# A nanobody against an archaeal methyltransferase

The starting design is a nanobody that lies across a helix and the neighbouring strands of a class I SAM-dependent methyltransferase from a Candidatus Woesearchaeota archaeon. All structures and binding effects here are computed estimates, untested by experiment.

Target sequence: MTEIKSDSSEYWNNVYSQFHENTPIRDSVWNEEPTYFFVRLIPFLKHNGNKTIMDAGCGDGRNLRPFIESGFDVIGLDMSQYALGICKKLFANRENLKLINSQLESIPLPPKSVDVLICDHALTHIKDVNRVLDNFHVLLKDGGNALIEFTSHFDSTFGQGNKLSPNEFNQKGVYLRYDTPDDIYKMLHKFEILCFTSEHSTDPPHGPGYIRKERHAHHSYFVVARKRKPSTNK

Starting nanobody: QVQLVESGGGLVQPGGRLRLSCAASGFTGNIPFMQWYRQSPGTERELVAAIFLFSGTTDYGDSVKGRFTISRDNAKTTVYLEMNSLKPEDTATYYCSAFSGRRDYWGRGTQVTVSS

Co-folded model of the target and the binder:
């Protein structure tokens, strides 16, 4: 029986090491700019007094730079020590970056530690996504915002590999989940949803590491979810 | 074909009022949020106000809080900026911005001049 490994740090270490040891140092193995949806929200986040932001599943730092440069106190969290090593090299002179090697299921920070939490292309690999989202809710300060990508059931990779359930697959030993809007609303029941949108993109061929030999289409939902403030009514 | 068209600018005395409109057309996808920016000559653009079209949640720059109100009419895909208690410091070109489909769209701007 082929089991999906719940700890994929070795897998992702191999992905990042294969890429970065075989190519010049770059911003990310994904060969992409920071996710524009998150960048475009920076003015909103700054005007709401947000100071501390976590990139949960930050990888080799694709989304870290715009937040570091905008003056946030940034926490990059990833299960891959190799990816975090790349982040350390890329941002060595930045005093406003802290890196944590951890799984999303067990983040070693106290409750109400962050103003903003972003999570991009990481939840698709998490079987116990409700535990992770509960952790996100606990970690956010009251009124804090989670900016989350969910891989859509319209993504071009949907249905590939061995089917585990209608929306869960094993693709060459890697767990993937694909969520519908109904799934997302249920998973985010503790949050107030401020924004729910979708985004189409096409990635060029990329590798080594996480190899895609042809252009491929991605479809994601992006959500801005707020942790409600306690009522002050007496 | 995608367009953002601002209107409602003009000359007004200090303490006066204006209402700006930004009409969006030609968009094929959802517009998750829209923003108003302003820019005076020799300065960078600054965020004035923002609204999430899904929830109606708003945000404002510190210099305009309590004086300006952003609102929406989703049926017309239009946002408004109600500007009250106008000051000479509010003199600027006001730009509407919309995010859709991984792109940021800008209008051509409308001039607001506050002068005694």
């Amino acid at each position: 029986m082929t089991e999906i490994k719940s700890d994929s740090s070795e897998y992702w270490n191999n992905v990042y090491s294969q890429f970065h040891e075989n190519t010049p140092i770059r911003d990310s193995v994904w060969n992409e700019e920071p996710t524009y949806f998150f960048v475009r929200l920076i003015p909103f986040l700054k005007h709401n007094g947000n100071k501390t932001i976590m990139d949960a599943g930050c990888g080799d730092g694709r989304n870290l730079r715009p937040f570091i440069e905008s003056g946030f106190d940034v926490i990059g969290l990833d299960m891959s020590q190799y990816a975090l090593g790349i982040c350390k090299k890329l941002f060595a002179n930045r005093e406003n970056l802290k890196l944590i090697n951890s799984q999303l299921e067990s983040i070693p920070l106290p409750p109400k530690s962050v103003d903003v939490l972003i999570c991009d292309h990481a939840l698709t690999h998490i079987k116990d996504v409700n535990r992770v989202l509960d952790n996100f809710h606990v970690l956010l300060k009251d009124g804090g915002n989670a900016l989350i990508e969910f891989t859509s059931h319209f993504d071009s990779t949907f249905g590939q590999g061995n089917k585990l359930s209608p929306n869960e697959f094993n693709q060459k030993g890697v767990y993937l989940r694909y969520d519908t809007p109904d799934d997302i609303y249920k998973m985010l029941h503790k949050f107030e949803i401020l924004c729910f949108t979708s985004e189409h993109s096409t990635d060029p061929p990329h590798g080594p590491g996480y190899i895609r030999k042809e252009r491929h289409a991605h479809h994601s939902y992006f959500v801005v979810a707020r942790k409600r403030k306690p009522s002050t009514n007496k | 074909q995608v367009q953002l068209v601002e209107s409602g600018g003009g000359l007004v005395q200090p303490g006066g009022r204006l209402r700006l409109s930004c009409a969006a057309s030609g968009f094929t996808g959802n517009i998750p949020f829209m923003q108003w920016y302003r820019q005076s000559p020799g300065t960078e653009r600054e965020l004035v106000a923002a609204i999430f079209l899904f929830s109606g949640t708003t945000d404002y720059g510190d210099s305009v809080k309590g004086r300006f109100t952003i609102s929406r009419d989703n049926a017309k895909t239009t946002v408004y900026l109600e500007m009250n208690s106008l000051k000479p410091e509010d003199t600027a070109t006001y730009y509407c911005s919309a995010f859709s489909g991984r792109r940021d769209y800008w209008g051509r701007g409308t001039q607001v001049t506050v002068s005694s």

Numbering runs sequentially along each chain, without an antibody scheme. On the helix, target Arg40 takes hydrogen bonds from binder Gln35, Tyr37 and Ser97 and a salt bridge from Asp104, with Phe33 and Phe99 packed alongside. CDR2 reaches from target Phe44 to the strand around Leu194.

Each step alters the best design so far, called the parent sequence. All substitutions are in the binder.

## CDR1 and CDR2

Q: What is the predicted binding outcome of p.Gln35Phe with p.Thr57Met?

A: No meaningful shift, so the parent sequence stays. Position 35 trades its hydrogen bond to target Arg40 for packing on Phe44. Met57 keeps threonine's contact with target Leu194 and also reaches Phe44, while binder Phe54 loses Ile193 and Cys195. The gains and losses may cancel.

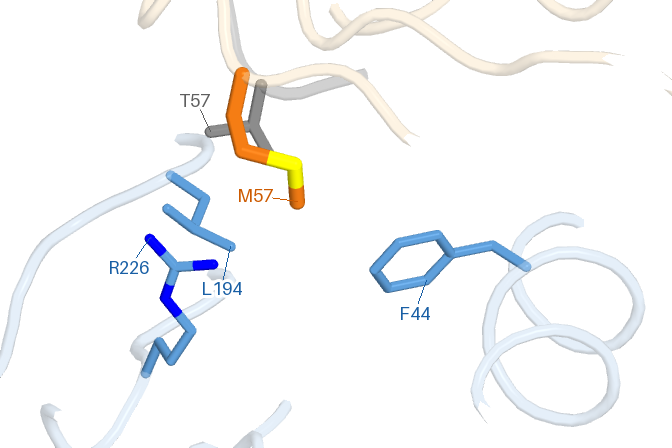
p.Thr57Met near target Phe44, Leu194 and Arg226, with the old side chain gray, the new one orange and the target blue. These views use one predicted model apiece and draw its polar contacts as dashes; some don't hold up in repeat predictions, and the text doesn't count them.

Q: Do p.Phe54Val and p.Thr57Trp weaken or strengthen modelled binding?

A: They weaken it and are dropped. Phe54 covers the target strand from Ile193 to Phe196, whereas the smaller valine makes no lasting contact. Trp57 adds target Phe44 and Arg226 to Leu194, apparently without compensating.

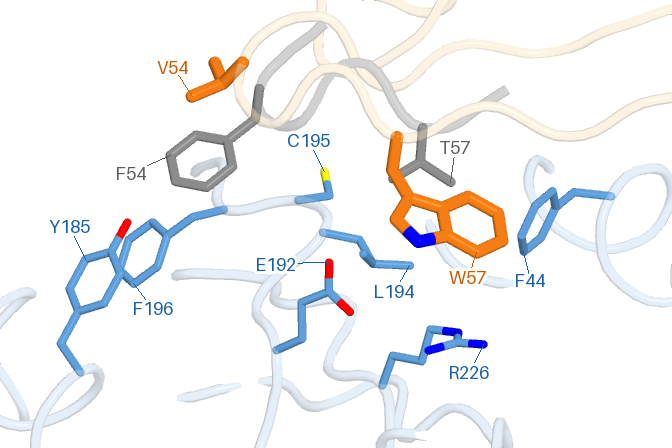
p.Thr57Trp and p.Phe54Val with target Phe44, Leu194, Phe196 and Arg226.

Q: Would p.Asn30Lys with p.Phe54Tyr be expected to bind better or worse than the parent sequence?

A: About the same, and neither is kept. Position 30 only grazes target Thr197 either way. Tyrosine's hydroxyl lets position 54 hydrogen-bond to target Tyr185, but its Leu194 contact goes.

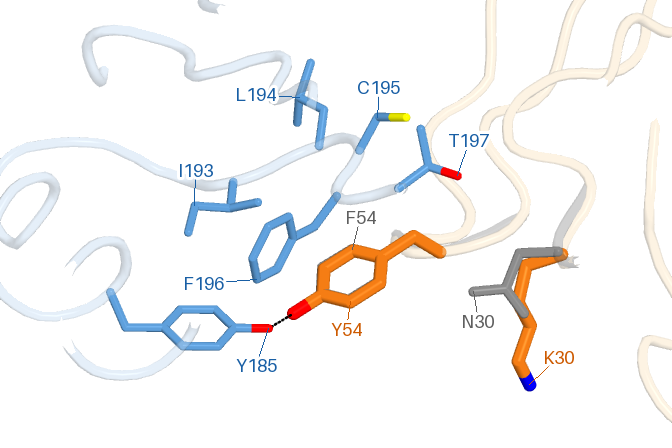
p.Phe54Tyr and p.Asn30Lys with target Tyr185, Ile193, Phe196 and Thr197.

Q: Would p.Asn30Ser with p.Pro32Asn be predicted to outcompete the parent sequence?

A: No, it would plausibly lose, and it is set aside. Ser30 slips out of contact. Pro32 rests on target Phe37 and Thr197; asparagine leaves Phe37, touches Cys195 and hydrogen-bonds to Thr197. A polar amide may suit this largely hydrophobic spot poorly, though Ser30 could share responsibility.

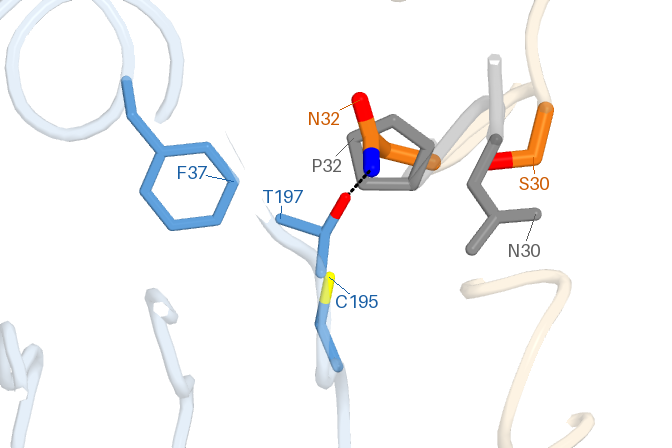
p.Pro32Asn and p.Asn30Ser with target Phe37, Cys195 and Thr197.

## CDR3 and the neighbouring loops

Q: What binding outcome is computed for p.Arg103Gly with p.Asp104Leu?

A: A large reduction, and both are discarded. The variant has no reliable docked position. Arg103 merely brushes target Tyr36, but Asp104 packs there and forms a salt bridge with Arg40, which leucine cannot do. That loss is a likely cause, although glycine may also loosen the loop.

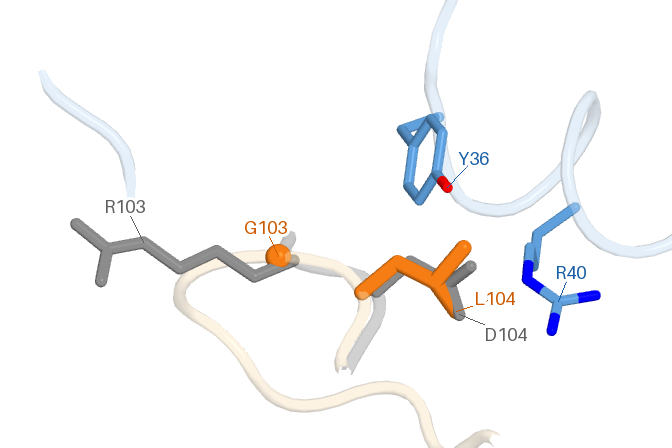
p.Asp104Leu and p.Arg103Gly, overlaid on the parent sequence's pose, with target Tyr36 and Arg40.

Q: Do p.Pro32Leu and p.Ser55Leu strengthen or weaken predicted binding?

A: They weaken it greatly and go no further. The binder's placement becomes uncertain, so explanations are tentative. Ser55 hydrogen-bonds to the backbone of target Leu194, and leucine has no hydroxyl for that job. Leu32 may also be too bulky for proline's place by target Phe37 and Thr197.

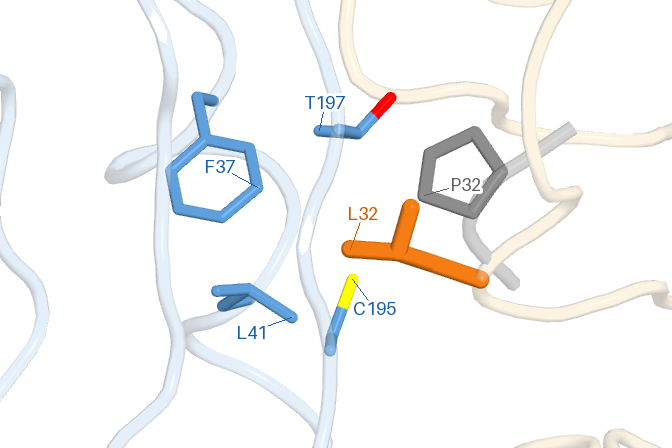
p.Pro32Leu with target Phe37, Leu41, Cys195 and Thr197.

Q: Would p.Phe99Trp bind better or worse in the model?

A: Neither, so Phe99 remains. The larger ring keeps target Tyr36, Phe37 and Arg40 and adds Leu41. Nearby, binder Pro32 loses Phe37 and Phe33 exchanges Arg40 for Phe44, suggesting that the packing is mostly redistributed.

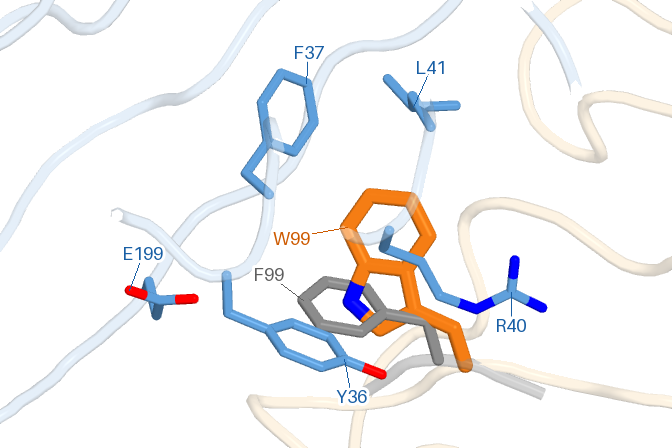
p.Phe99Trp with target Tyr36, Phe37, Arg40 and Leu41.

## The rim and the aromatic core

Q: Would p.Asp59Ser be expected to outcompete the parent sequence?

A: Yes, plausibly, and it becomes the new parent sequence. Like aspartate, serine touches target Phe44 and hydrogen-bonds to Asn48. Binder Leu47 gains a backbone hydrogen bond to target His47, and binder Phe52 reaches Val224. A neutral group may be easier to bury beside Phe44 than a charged one.

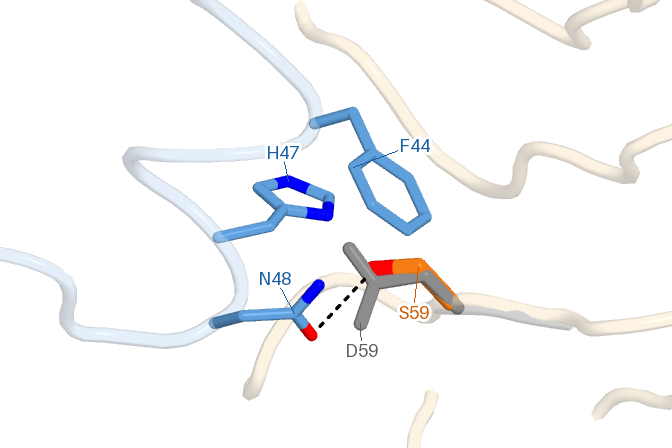
p.Asp59Ser with target Phe44, His47 and Asn48.

Q: What is the modelled binding outcome of p.Arg102Pro?

A: No appreciable change, and arginine stays. Arg102 lies against target Glu199 and Ser201, while proline only skims Tyr36 and Glu199. These peripheral contacts seem to contribute little.

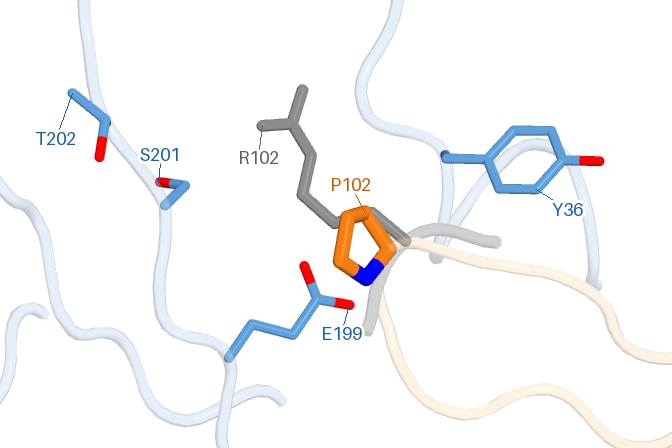
p.Arg102Pro with target Tyr36, Glu199 and Ser201.

Q: Do p.Phe33Trp and p.Phe52Lys weaken or strengthen computed binding?

A: They weaken it sharply and are rejected. No dependable complex emerges. Phe33 sits on target Phe37, Arg40 and Leu41, and Phe52 on the hydrophobic patch of Leu41, Phe44, Leu194, Cys195 and Val224. Burying lysine's charge there is probably costly, and tryptophan may add crowding.

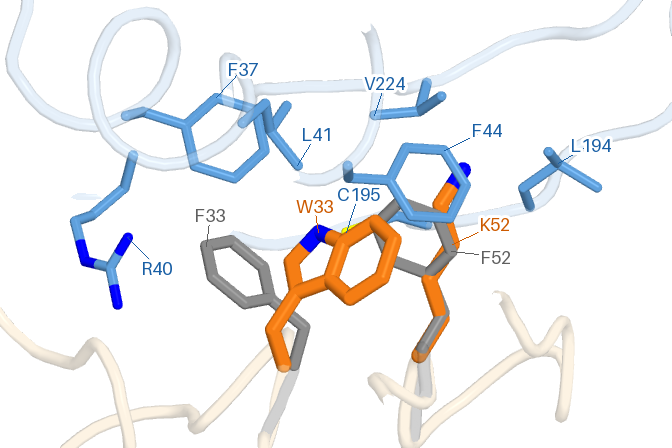
p.Phe52Lys and p.Phe33Trp, overlaid on the parent sequence's pose, with target Phe37, Leu41, Phe44 and Leu194.

Q: Would p.Ser59Asn be predicted to bind better or worse than the parent sequence?

A: About equally, so serine is retained. Asparagine hydrogen-bonds to the backbone of target Phe44 instead of to Asn48, and packs against Phe44, His47 and Asn48. Matching serine with a residue of aspartate's size supports the inference that charge matters more than size here.

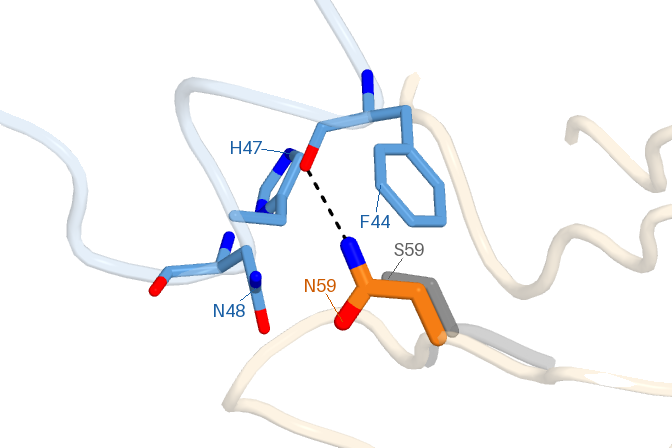
p.Ser59Asn with target Phe44, His47 and Asn48.

## Between helix and strand

Q: Would p.Pro32Ala with p.Phe52Leu outcompete the parent sequence in the model?

A: Yes, plausibly, and both are carried forward. Each touches less: Ala32 keeps only target Thr197, and Leu52 only Phe44 and Leu194. However, binder Gln35 and Ser59 gain hydrogen bonds to the backbone of target Arg40 and Phe44 respectively, though Ser59 loses its bond to Asn48. Smaller nonpolar side chains may let the binder settle against the helix, but neither substitution can be credited alone.

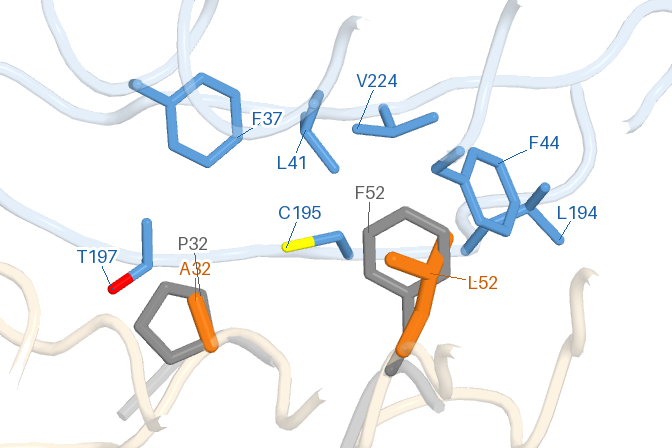
p.Phe52Leu and p.Pro32Ala with target Phe37, Phe44, Leu194 and Thr197.

Q: What binding outcome is expected from p.Ala50Trp with p.Phe54Val?

A: A large reduction, leaving the parent sequence unchanged. Ala50 scarcely meets target Phe44, while tryptophan presses on Pro43 and Phe44. Val54 this time covers target Ile193 to Phe196, more than Phe54 now does, and bonds backbone to backbone with Leu194. Yet binder Phe33, Gln35 and Leu47 each lose a helix contact, so tryptophan may be wedging the surfaces apart.

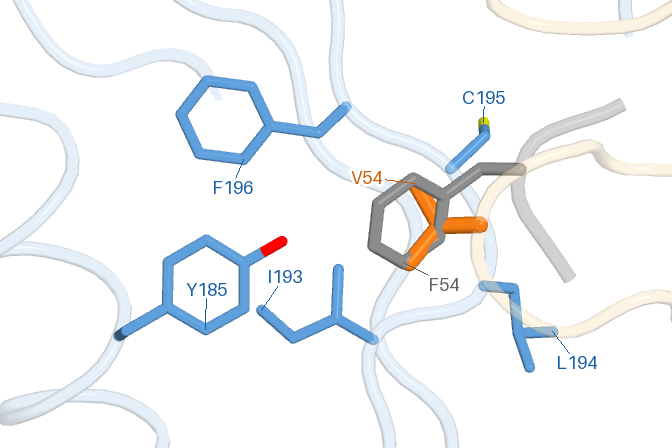
p.Phe54Val with target Ile193, Leu194, Cys195 and Phe196.

Q: Does p.Ser97Asp strengthen or weaken predicted binding?

A: Neither; it holds steady, and Ser97 stays. Serine by now only brushes target Arg40. Aspartate forms a salt bridge with it, but binder Gln35 stops hydrogen-bonding to that arginine. One partner seems simply to replace another.

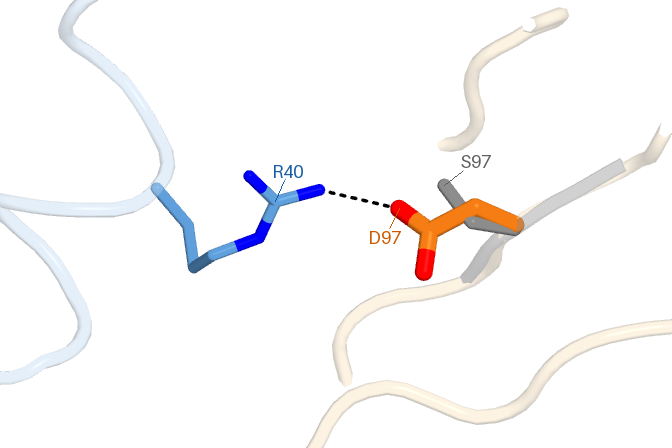
p.Ser97Asp with target Arg40.

Q: Would p.Asn30Val with p.Phe54Arg be expected to bind better or worse?

A: Better, and both are adopted. Position 30 still only grazes target Phe196 and Thr197. Arg54 extends phenylalanine's packing on target Ile193 and Leu194 to Cys195 and Phe196, and its polar tip hydrogen-bonds to Tyr185. Binder Thr58 also gains a backbone hydrogen bond to target Asn48. Arginine is the likelier contributor, but it is never tried alone, and Tyr54 reaches Tyr185 without a predicted gain.

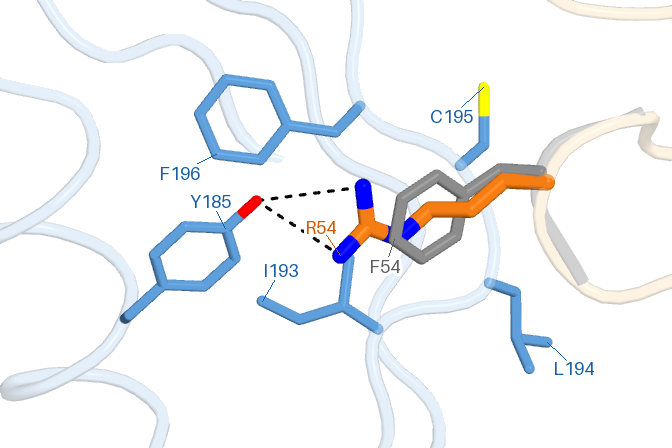
p.Phe54Arg with target Tyr185, Ile193, Leu194 and Phe196.

## What the target wants

The best design overall carries p.Asn30Val, p.Pro32Ala, p.Phe52Leu, p.Phe54Arg and p.Asp59Ser. It is predicted to bind far better than the start, through a confidently modelled interface.

Final nanobody: QVQLVESGGGLVQPGGRLRLSCAASGFTGVIAFMQWYRQSPGTERELVAAILLRSGTTSYGDSVKGRFTISRDNAKTTVYLEMNSLKPEDTATYYCSAFSGRRDYWGRGTQVTVSS

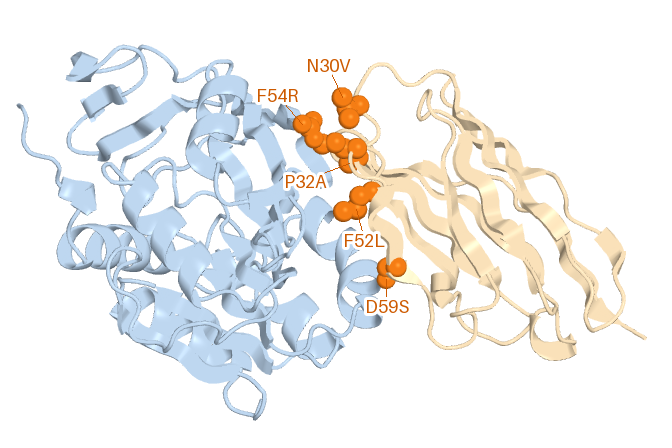
The whole final complex, with the target pale blue, the binder pale orange and side chains that differ from the start as orange spheres.

On the helix, the predictions favor keeping binder Asp104, Gln35 and Tyr37 as polar partners for target Arg40, with aromatic rings at 33 and 99 alongside. Around target Phe44, they favor a moderate hydrophobe at 52 and a neutral polar residue at 59. Along the strand, they favor a small nonpolar residue at 32, serine at 55 for the Leu194 backbone, and a long side chain at 54 whose polar tip reaches Tyr185.

They disfavor variants with a charge at 52, bulk at 50, valine at 54, or leucine at 55 or 104, although each of these appears only with a second substitution. Another acid facing target Arg40 or a larger ring at binder position 99 brings no predicted benefit.